# An antibody Fv against a bacterial NusB/RsmB/TIM44 domain-containing protein

Target, a NusB/RsmB/TIM44 domain-containing protein: MLPIKKFKDALLEMYEAEARGEMKILMNSENELIKTFLENREKIDKLISETLGRKLDSIIPIEKCIIRISLSALILGEKLEDVIRSTKRLSQLYCSTNSHKFLIASILKIKEKIENP

Starting Fv, numbered sequentially along each chain: VH: EVQLQESGPSLVKPSQTLSLTCSVTGDSINNQAWSWIRKFPGNKLEYMGYIYSPEDTEYHPSLKSRISITRDTSKNQHYLQLSSVTTEDTATYYCANQPLQYWGEGTLVTVSA VL: DIVLTQSPATLSVTPGDSVSLSCRASQSVSFLLHWYQQKSHESPRLLIKYASTLESGIPSRFSGSGSGTDFTLSINSVETEDFGMYFCQQMRSDPWTFGGGTKLEIK

Modelled complex:
Amino acid sequence: MLPIKKFKDALLEMYEAEARGEMKILMNSENELIKTFLENREKIDKLISETLGRKLDSIIPIEKCIIRISLSALILGEKLEDVIRSTKRLSQLYCSTNSHKFLIASILKIKEKIENP
Amino acid sequence: EVQLQESGPSLVKPSQTLSLTCSVTGDSINNQAWSWIRKFPGNKLEYMGYIYSPEDTEYHPSLKSRISITRDTSKNQHYLQLSSVTTEDTATYYCANQPLQYWGEGTLVTVSA
Amino acid sequence: DIVLTQSPATLSVTPGDSVSLSCRASQSVSFLLHWYQQKSHESPRLLIKYASTLESGIPSRFSGSGSGTDFTLSINSVETEDFGMYFCQQMRSDPWTFGGGTKLEIK
């Protein structure tokens, strides 16, 4: 199970890249969640937008980054229950009230779509 | 509406343990992270630490050996314990949610012989 | 620890003036910087989150800008209820820290 520090560090790196509009700064990251995201960026972002039925630009930036990191953890082989726990923890630290409900529902919906295409 | 209220003693003697309660209404404490912040004389603010689900805590390094933040979900309360207090711990203590959107009213705690 | 240095320490103004308060971080905090107001005998009040996002219910005369190490809180046409202390706070790196504050006072 990946430690919460790994998730926090990945989130803050990705949020900086997102806020600056410079995703290329992530290419030098040593964080395996960031590396996994970059290797699967097109697939992850497409799954998010299609499953949620919204443009990526319409998702609150910090929430979008959490979804990306959580999906990367699933791709990396982390158990769903551990990813959900980490997603809730990130939401509690960085998001407004009730964001965890949206984030957890989104991850579950995307996971189900991956497993039942 | 989320509301927070600190309670506990206003006077504590040196070497004792300071114990404070934050009572939360309007949401379950399981849904958010909860923080303790203190304001020293002279308007200096210090982020003491926070607790989030399930029982994870992060503490300011200078306090780590003497601080404990806990919660009781059945009472919807968070608790601060700060052991071995000195007069330098005299401050107004606040509880707040994360990211500090809702704050309690604050409680002044004086550490004095 | 990331040190946040606020300047000036005290700013004396007349109602109607426009002002800018500075917060400088000892290392980059990206956009993870918040601004708070605290009036006498009150709890801190969140004004600006994530450097520039105005919190709900805060008057539009308040605005925030900056990223990385240099941040500004601006108040356009100061009103009498605006006098008090202003603090910045970073949440990029543990421990999360506050700036030393700027006192906005009547001239």

However plausible they look, all structures and binding effects here are computed, not measured.

## The heavy-chain loops and the target's Arg89 to Thr97

The first mutant changes heavy-chain Ser53 to Arg and light-chain Ser30 to Arg. Ser53 hydrogen-bonds through its backbone to the target's Arg89 and Gln92, while Ser30 rests against the target's Glu16. Computed binding goes down sharply. No reliable complex emerges, but a long, positive side chain near Arg89 may be unwelcome.

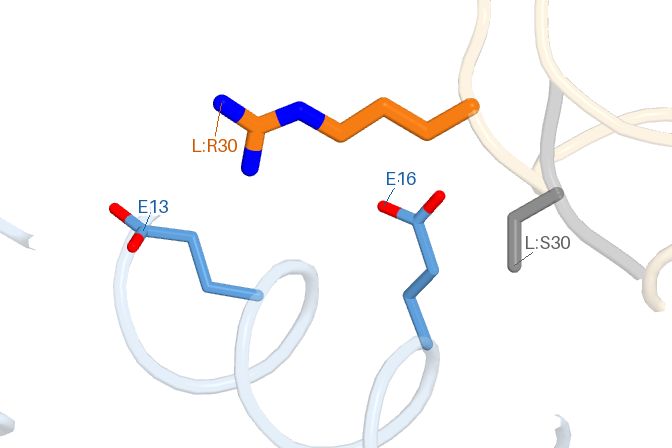
Light-chain Ser30 to Arg near target Glu13 and Glu16, with the old side chain gray, the new one orange and target residues blue. Only one of the repeated predictions is pictured each time, with dashes for its possible hydrogen bonds; the discussion ignores those that don't recur across predictions.

Again from the starting design, heavy-chain Gln32 goes to Asn and light-chain Met91 to Leu. Gln32 packs against and hydrogen-bonds to the target's Thr97, and Met91 lies against its Tyr94. This mutant ranks higher and becomes the best design so far. Leu91 keeps the Tyr94 contact, while Asn32 only grazes target Gln92 and Thr97. Heavy-chain Asn97 and Gln101 now hydrogen-bond to Thr97, and light-chain Lys49 to target Ser96, although heavy-chain Tyr50 loses its bond to target Lys8. The shorter Asn may let other polar groups reach this loop.

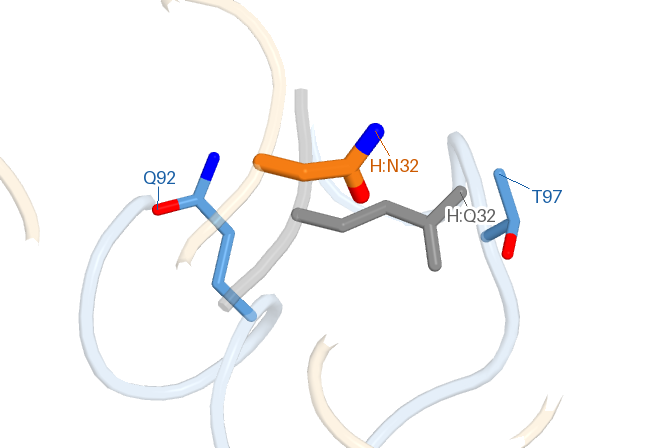
Heavy-chain Gln32 to Asn, with target Gln92 and Thr97.

Heavy-chain Tyr52 to His and Asp56 to Ala alter two partners of the target's Arg89: the ring packs against it, and the acid forms a salt bridge. The mutant is predicted to bind far worse. Its placement is uncertain, though losing the countercharge is a plausible cost.

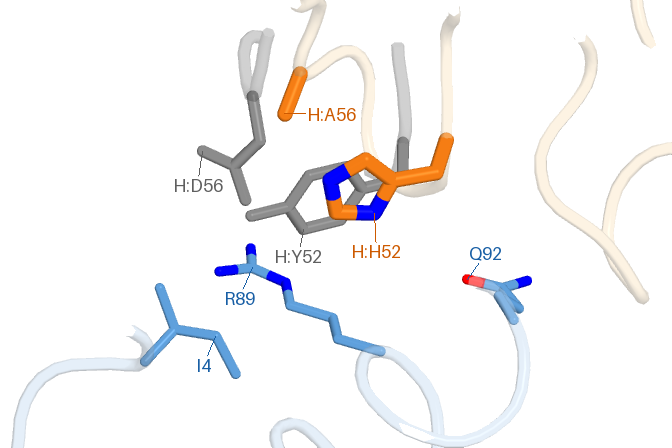
Heavy-chain Tyr52 to His and Asp56 to Ala, with target Ile4, Arg89 and Gln92.

Heavy-chain Tyr50, which lies on the target's Leu93, goes to Val, as does heavy-chain Pro99, which meets the target's Cys95. The pair is predicted to destabilize the complex greatly. Without a dependable structure, lost aromatic surface and a loosened CDR-H3 loop are both only possibilities.

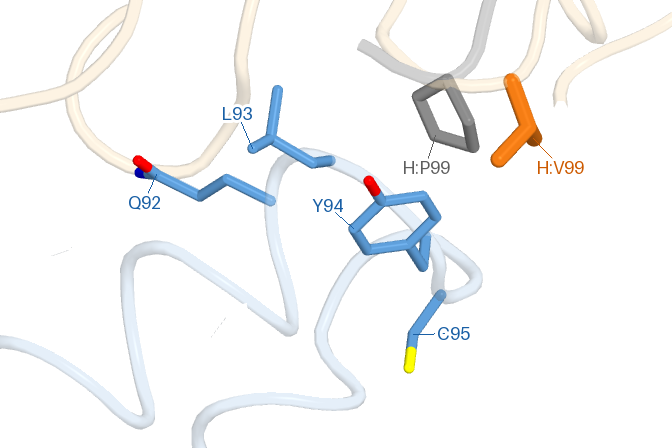
Heavy-chain Pro99 to Val, with target Gln92, Leu93, Tyr94 and Cys95.

The next replacements are heavy-chain Gln98 to Gly and Gln101 to Glu. Gln98 brushes the target's Gln92 and Leu93, and Gln101 hydrogen-bonds to its Thr97. Computed binding goes up, and both are carried forward. Gly98 remains marginal, but Glu101 packs against target Ser96 and adds a bond to the Thr97 backbone. A carboxylate is a good acceptor for hydroxyl and backbone NH groups, and glycine may help the loop settle.

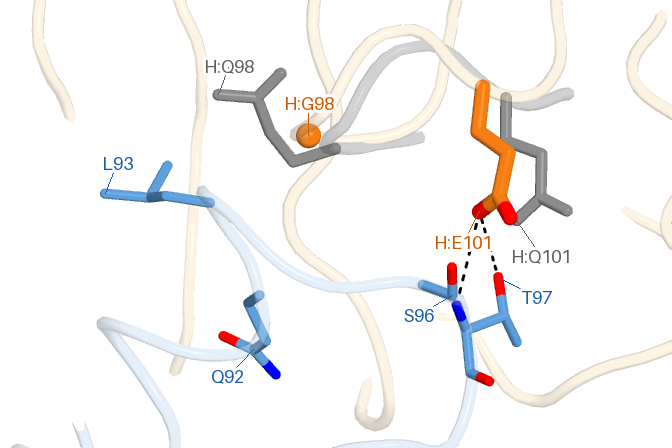
Heavy-chain Gln101 to Glu and Gln98 to Gly, with target Gln92, Leu93, Ser96 and Thr97.

Heavy-chain Asn32 to Val is paired with light-chain Leu32 to Gly. The Asn has little contact with target Gln92 and Thr97, whereas the Leu packs against target Leu12 and Tyr15. The mutant ranks lower than the best design so far. Val32 and its neighbors engage Gln92 more closely, but heavy-chain Glu101 no longer packs against Ser96, and Gly32 makes no lasting contact. Uncovering the hydrophobic Leu12 and Tyr15 patch probably contributes.

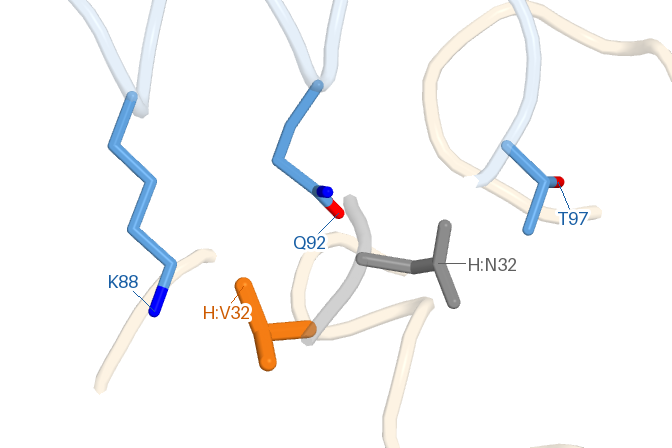
Heavy-chain Asn32 to Val, with target Lys88, Gln92 and Thr97.

Another mutant takes heavy-chain Asn32 to Ala and Gly98 to Tyr. Both old residues skim the target's Gln92, with Asn32 also near its Thr97 and Gly98 near its Leu93. It is predicted to bind much worse. No trustworthy arrangement is found, but a large ring may not fit where glycine sat.

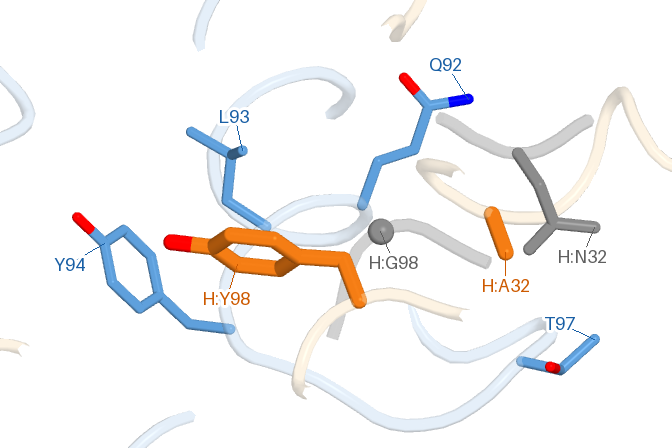
Heavy-chain Gly98 to Tyr and Asn32 to Ala, with target Gln92, Leu93, Tyr94 and Thr97.

## The contacts around the target's Arg89, Gln92 and Tyr94

Heavy-chain Tyr52 to His returns, now with light-chain Tyr50 to His. Tyr52 leans on the target's Arg89, while Tyr50 packs against its Tyr15 and Ile62 and hydrogen-bonds to the backbone of its Tyr94. Computed binding goes down. Both histidines preserve these contacts, and His52 adds a bond to target Gln92, although heavy-chain Ser53 loses its bond to Arg89. The contacts do not clearly explain the decline.

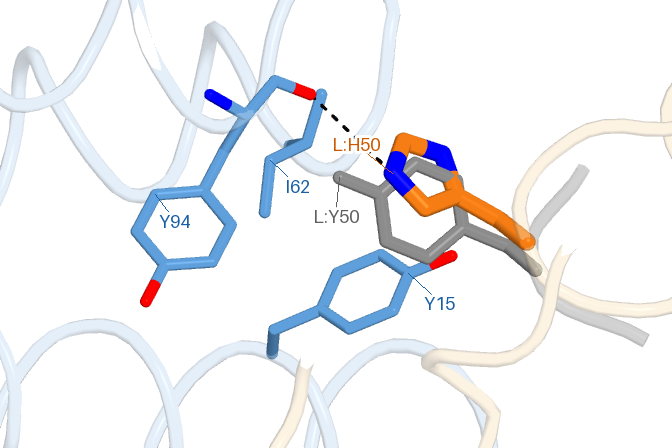
Light-chain Tyr50 to His, with target Tyr15, Ile62 and Tyr94.

Heavy-chain Tyr52 to Thr, made alone, replaces the same ring beside the target's Arg89. It is predicted to stabilize the complex and joins the best design so far. Thr52 packs against both Arg89 and target Leu93, and heavy-chain Asp56 now packs against Arg89 too. A compact, branched side chain seems to allow a closer fit. The Ser53 bond to Arg89 disappears here as well, so that bond appears dispensable.

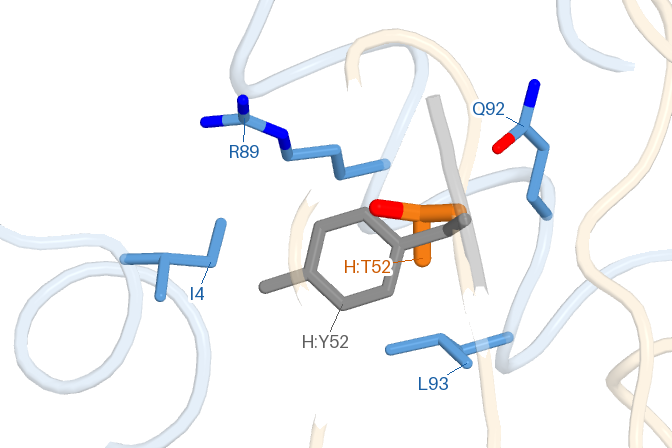
Heavy-chain Tyr52 to Thr, with target Ile4, Arg89, Gln92 and Leu93.

In the following mutant, heavy-chain Ala33 goes to Ser and Asp56 to Thr. They lie against the target's Gln92 and Arg89, respectively. The mutant ranks lower. Both contacts survive, and Ser33 adds a hydrogen bond to the Gln92 backbone. Removing the negative charge beside Arg89, or burying a hydroxyl, may cost more than that bond returns.

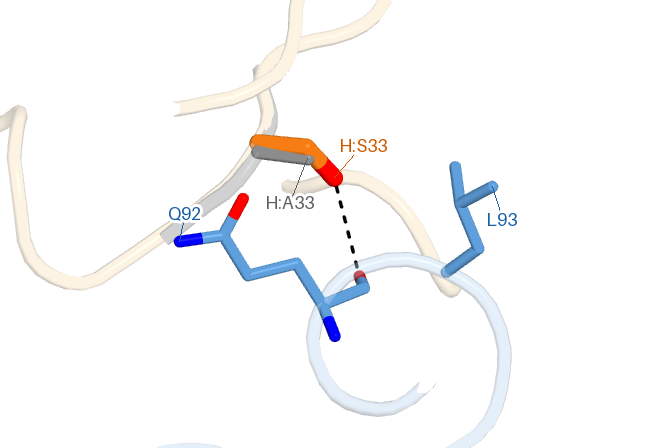
Heavy-chain Ala33 to Ser, with target Gln92 and Leu93.

Heavy-chain Ala33 to Gln and light-chain Leu91 to Phe enlarge the residues that meet the target's Gln92 and Tyr94. Computed binding goes down steeply. Yet Gln33 spreads across target Arg89, Gln92 and Leu93 and bonds to the Arg89 backbone, while Phe91 stays on Tyr94. The contacts offer no explanation, though crowding at either site is possible.

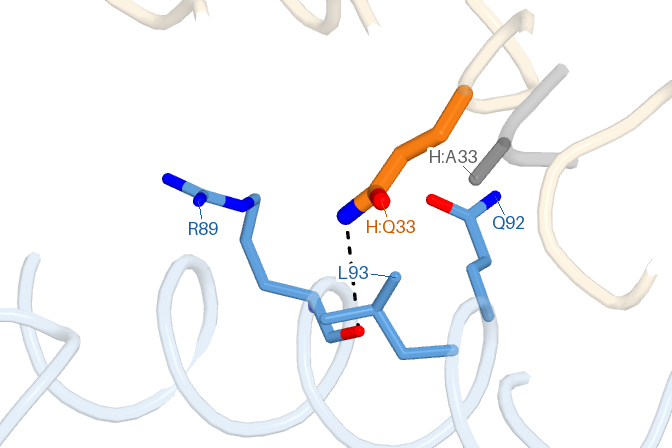
Heavy-chain Ala33 to Gln, with target Arg89, Gln92 and Leu93.

## The target's Tyr15 helix and the CDR-H2 edge

Light-chain Phe31 goes to Pro and Leu32 to Phe. Phe31 covers the target's Ala19 and Arg20, and Leu32 its Leu12 and Tyr15. The mutant is predicted to bind better, and both replacements are kept. Pro31 sits against target Tyr15, Glu16 and Ala19, and Phe32 takes over Leu12 and Tyr15, while light-chain Ser30 leaves Glu16. Proline may stiffen the loop as the aromatic ring covers the hydrophobic patch, but their shares cannot be separated.

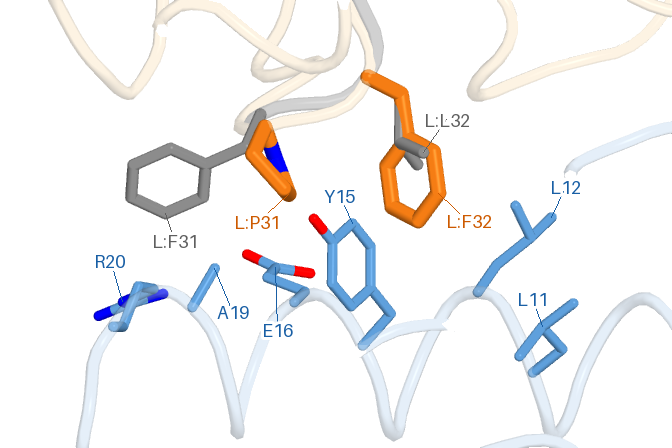
Light-chain Phe31 to Pro and Leu32 to Phe, with target Leu12, Tyr15, Glu16, Ala19 and Arg20.

Heavy-chain Ser53 to Glu comes with heavy-chain Tyr102 to Ser. The Ser53 backbone bonds to the target's Gln92, and Tyr102 just reaches its Thr97. Computed binding is essentially unchanged, and neither replacement is kept. Glu53 only brushes target Lys88 and Gln92, Ser102 has no steady partner, and some nearby contacts fade. An acid near the basic Lys88 and Arg89 might offset those losses.

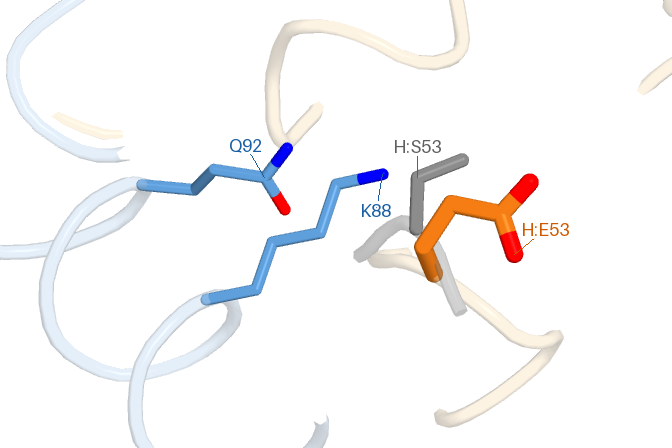
Heavy-chain Ser53 to Glu, with target Lys88 and Gln92.

Heavy-chain Thr52, against the target's Arg89 and Leu93, goes to Gln. Light-chain Tyr50, which packs against target Tyr15 and bonds to the Tyr94 backbone, goes to Lys. Together they are predicted to destabilize the complex. Gln52 adds bonds to Arg89 and target Gln92, but heavy-chain Ser53 and Pro54 lose their backbone bonds to those residues. Lys50 reaches Tyr15 and target Ile62 without bonding to Tyr94. The longer Gln may displace its loop, and Lys may be a poor substitute for a ring.

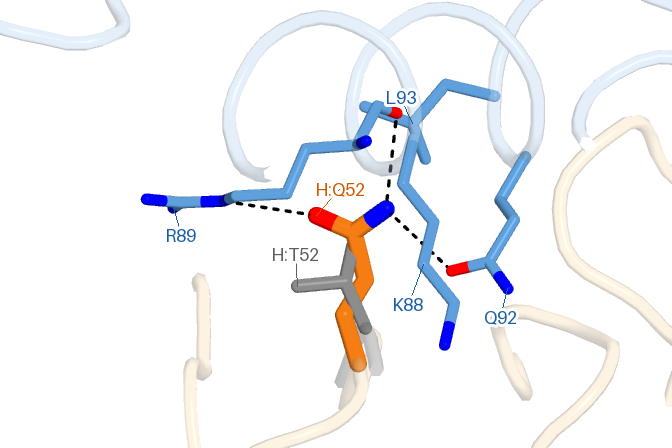
Heavy-chain Thr52 to Gln, with target Lys88, Arg89, Gln92 and Leu93.

Heavy-chain Asp56 to Tyr is combined with light-chain Phe32 to Leu, the starting residue. Asp56 adjoins the target's Arg89, and Phe32 covers its Leu12 and Tyr15. This mutant ranks lower. Tyr56 keeps Arg89 and reaches target Ile4, heavy-chain Thr52 gains a bond to Arg89, and Leu32 touches the same partners as Phe. The lost charge, the smaller hydrophobic surface or both could be responsible.

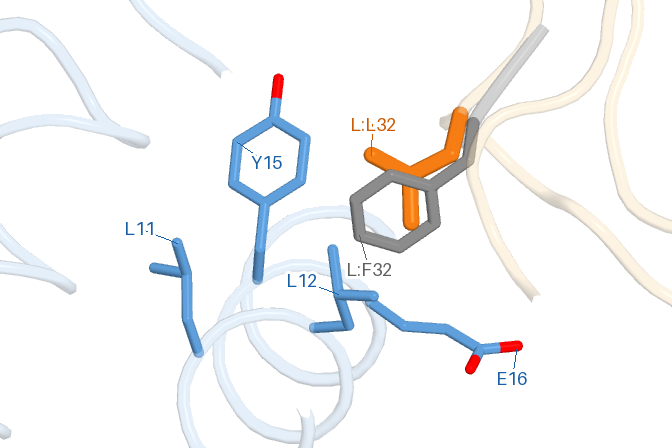
Light-chain Phe32 to Leu, with target Leu11, Leu12, Tyr15 and Glu16.

## The whole interface

The best design overall carries heavy-chain Asn32, Thr52, Gly98 and Glu101 with light-chain Pro31, Phe32 and Leu91. It ranks far higher than the starting design, and its interface is predicted with confidence.

Final Fv: VH: EVQLQESGPSLVKPSQTLSLTCSVTGDSINNNAWSWIRKFPGNKLEYMGYITSPEDTEYHPSLKSRISITRDTSKNQHYLQLSSVTTEDTATYYCANGPLEYWGEGTLVTVSA VL: DIVLTQSPATLSVTPGDSVSLSCRASQSVSPFLHWYQQKSHESPRLLIKYASTLESGIPSRFSGSGSGTDFTLSINSVETEDFGMYFCQQLRSDPWTFGGGTKLEIK

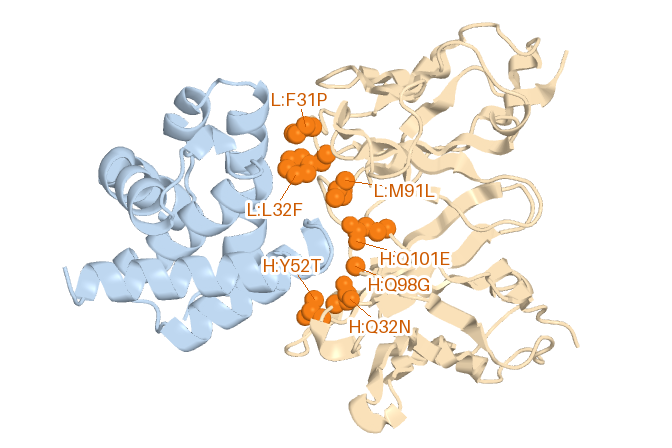
The final complex, with the target pale blue, the binder pale orange and side chains that differ from the start as orange spheres.

On the light chain, the predictions favor nonpolar cover for the target's Leu12, Tyr15, Ala19 and Tyr94, supplied by Pro31, Phe32, Tyr50 and Leu91. Light-chain Asp94 retains a salt bridge to target Lys8.

On the heavy chain, they favor small residues at 33, 52 and 98, facing the target's Arg89, Gln92 and Leu93, with Tyr50 over Leu93 and an acid at 56 beside Arg89. The target's Ser96 and Thr97 suit hydrogen-bonding partners such as heavy-chain Glu101 and light-chain Lys49.

The predictions argue against bulk at heavy-chain 33 or 98, arginine at heavy-chain 53, a neutral residue at heavy-chain 56, glycine at light-chain 32, and replacing either chain's Tyr50. These warnings come from paired replacements, and only heavy-chain Tyr52 to Thr is tested alone. Across the series, a close fit appears to matter more than added hydrogen bonds.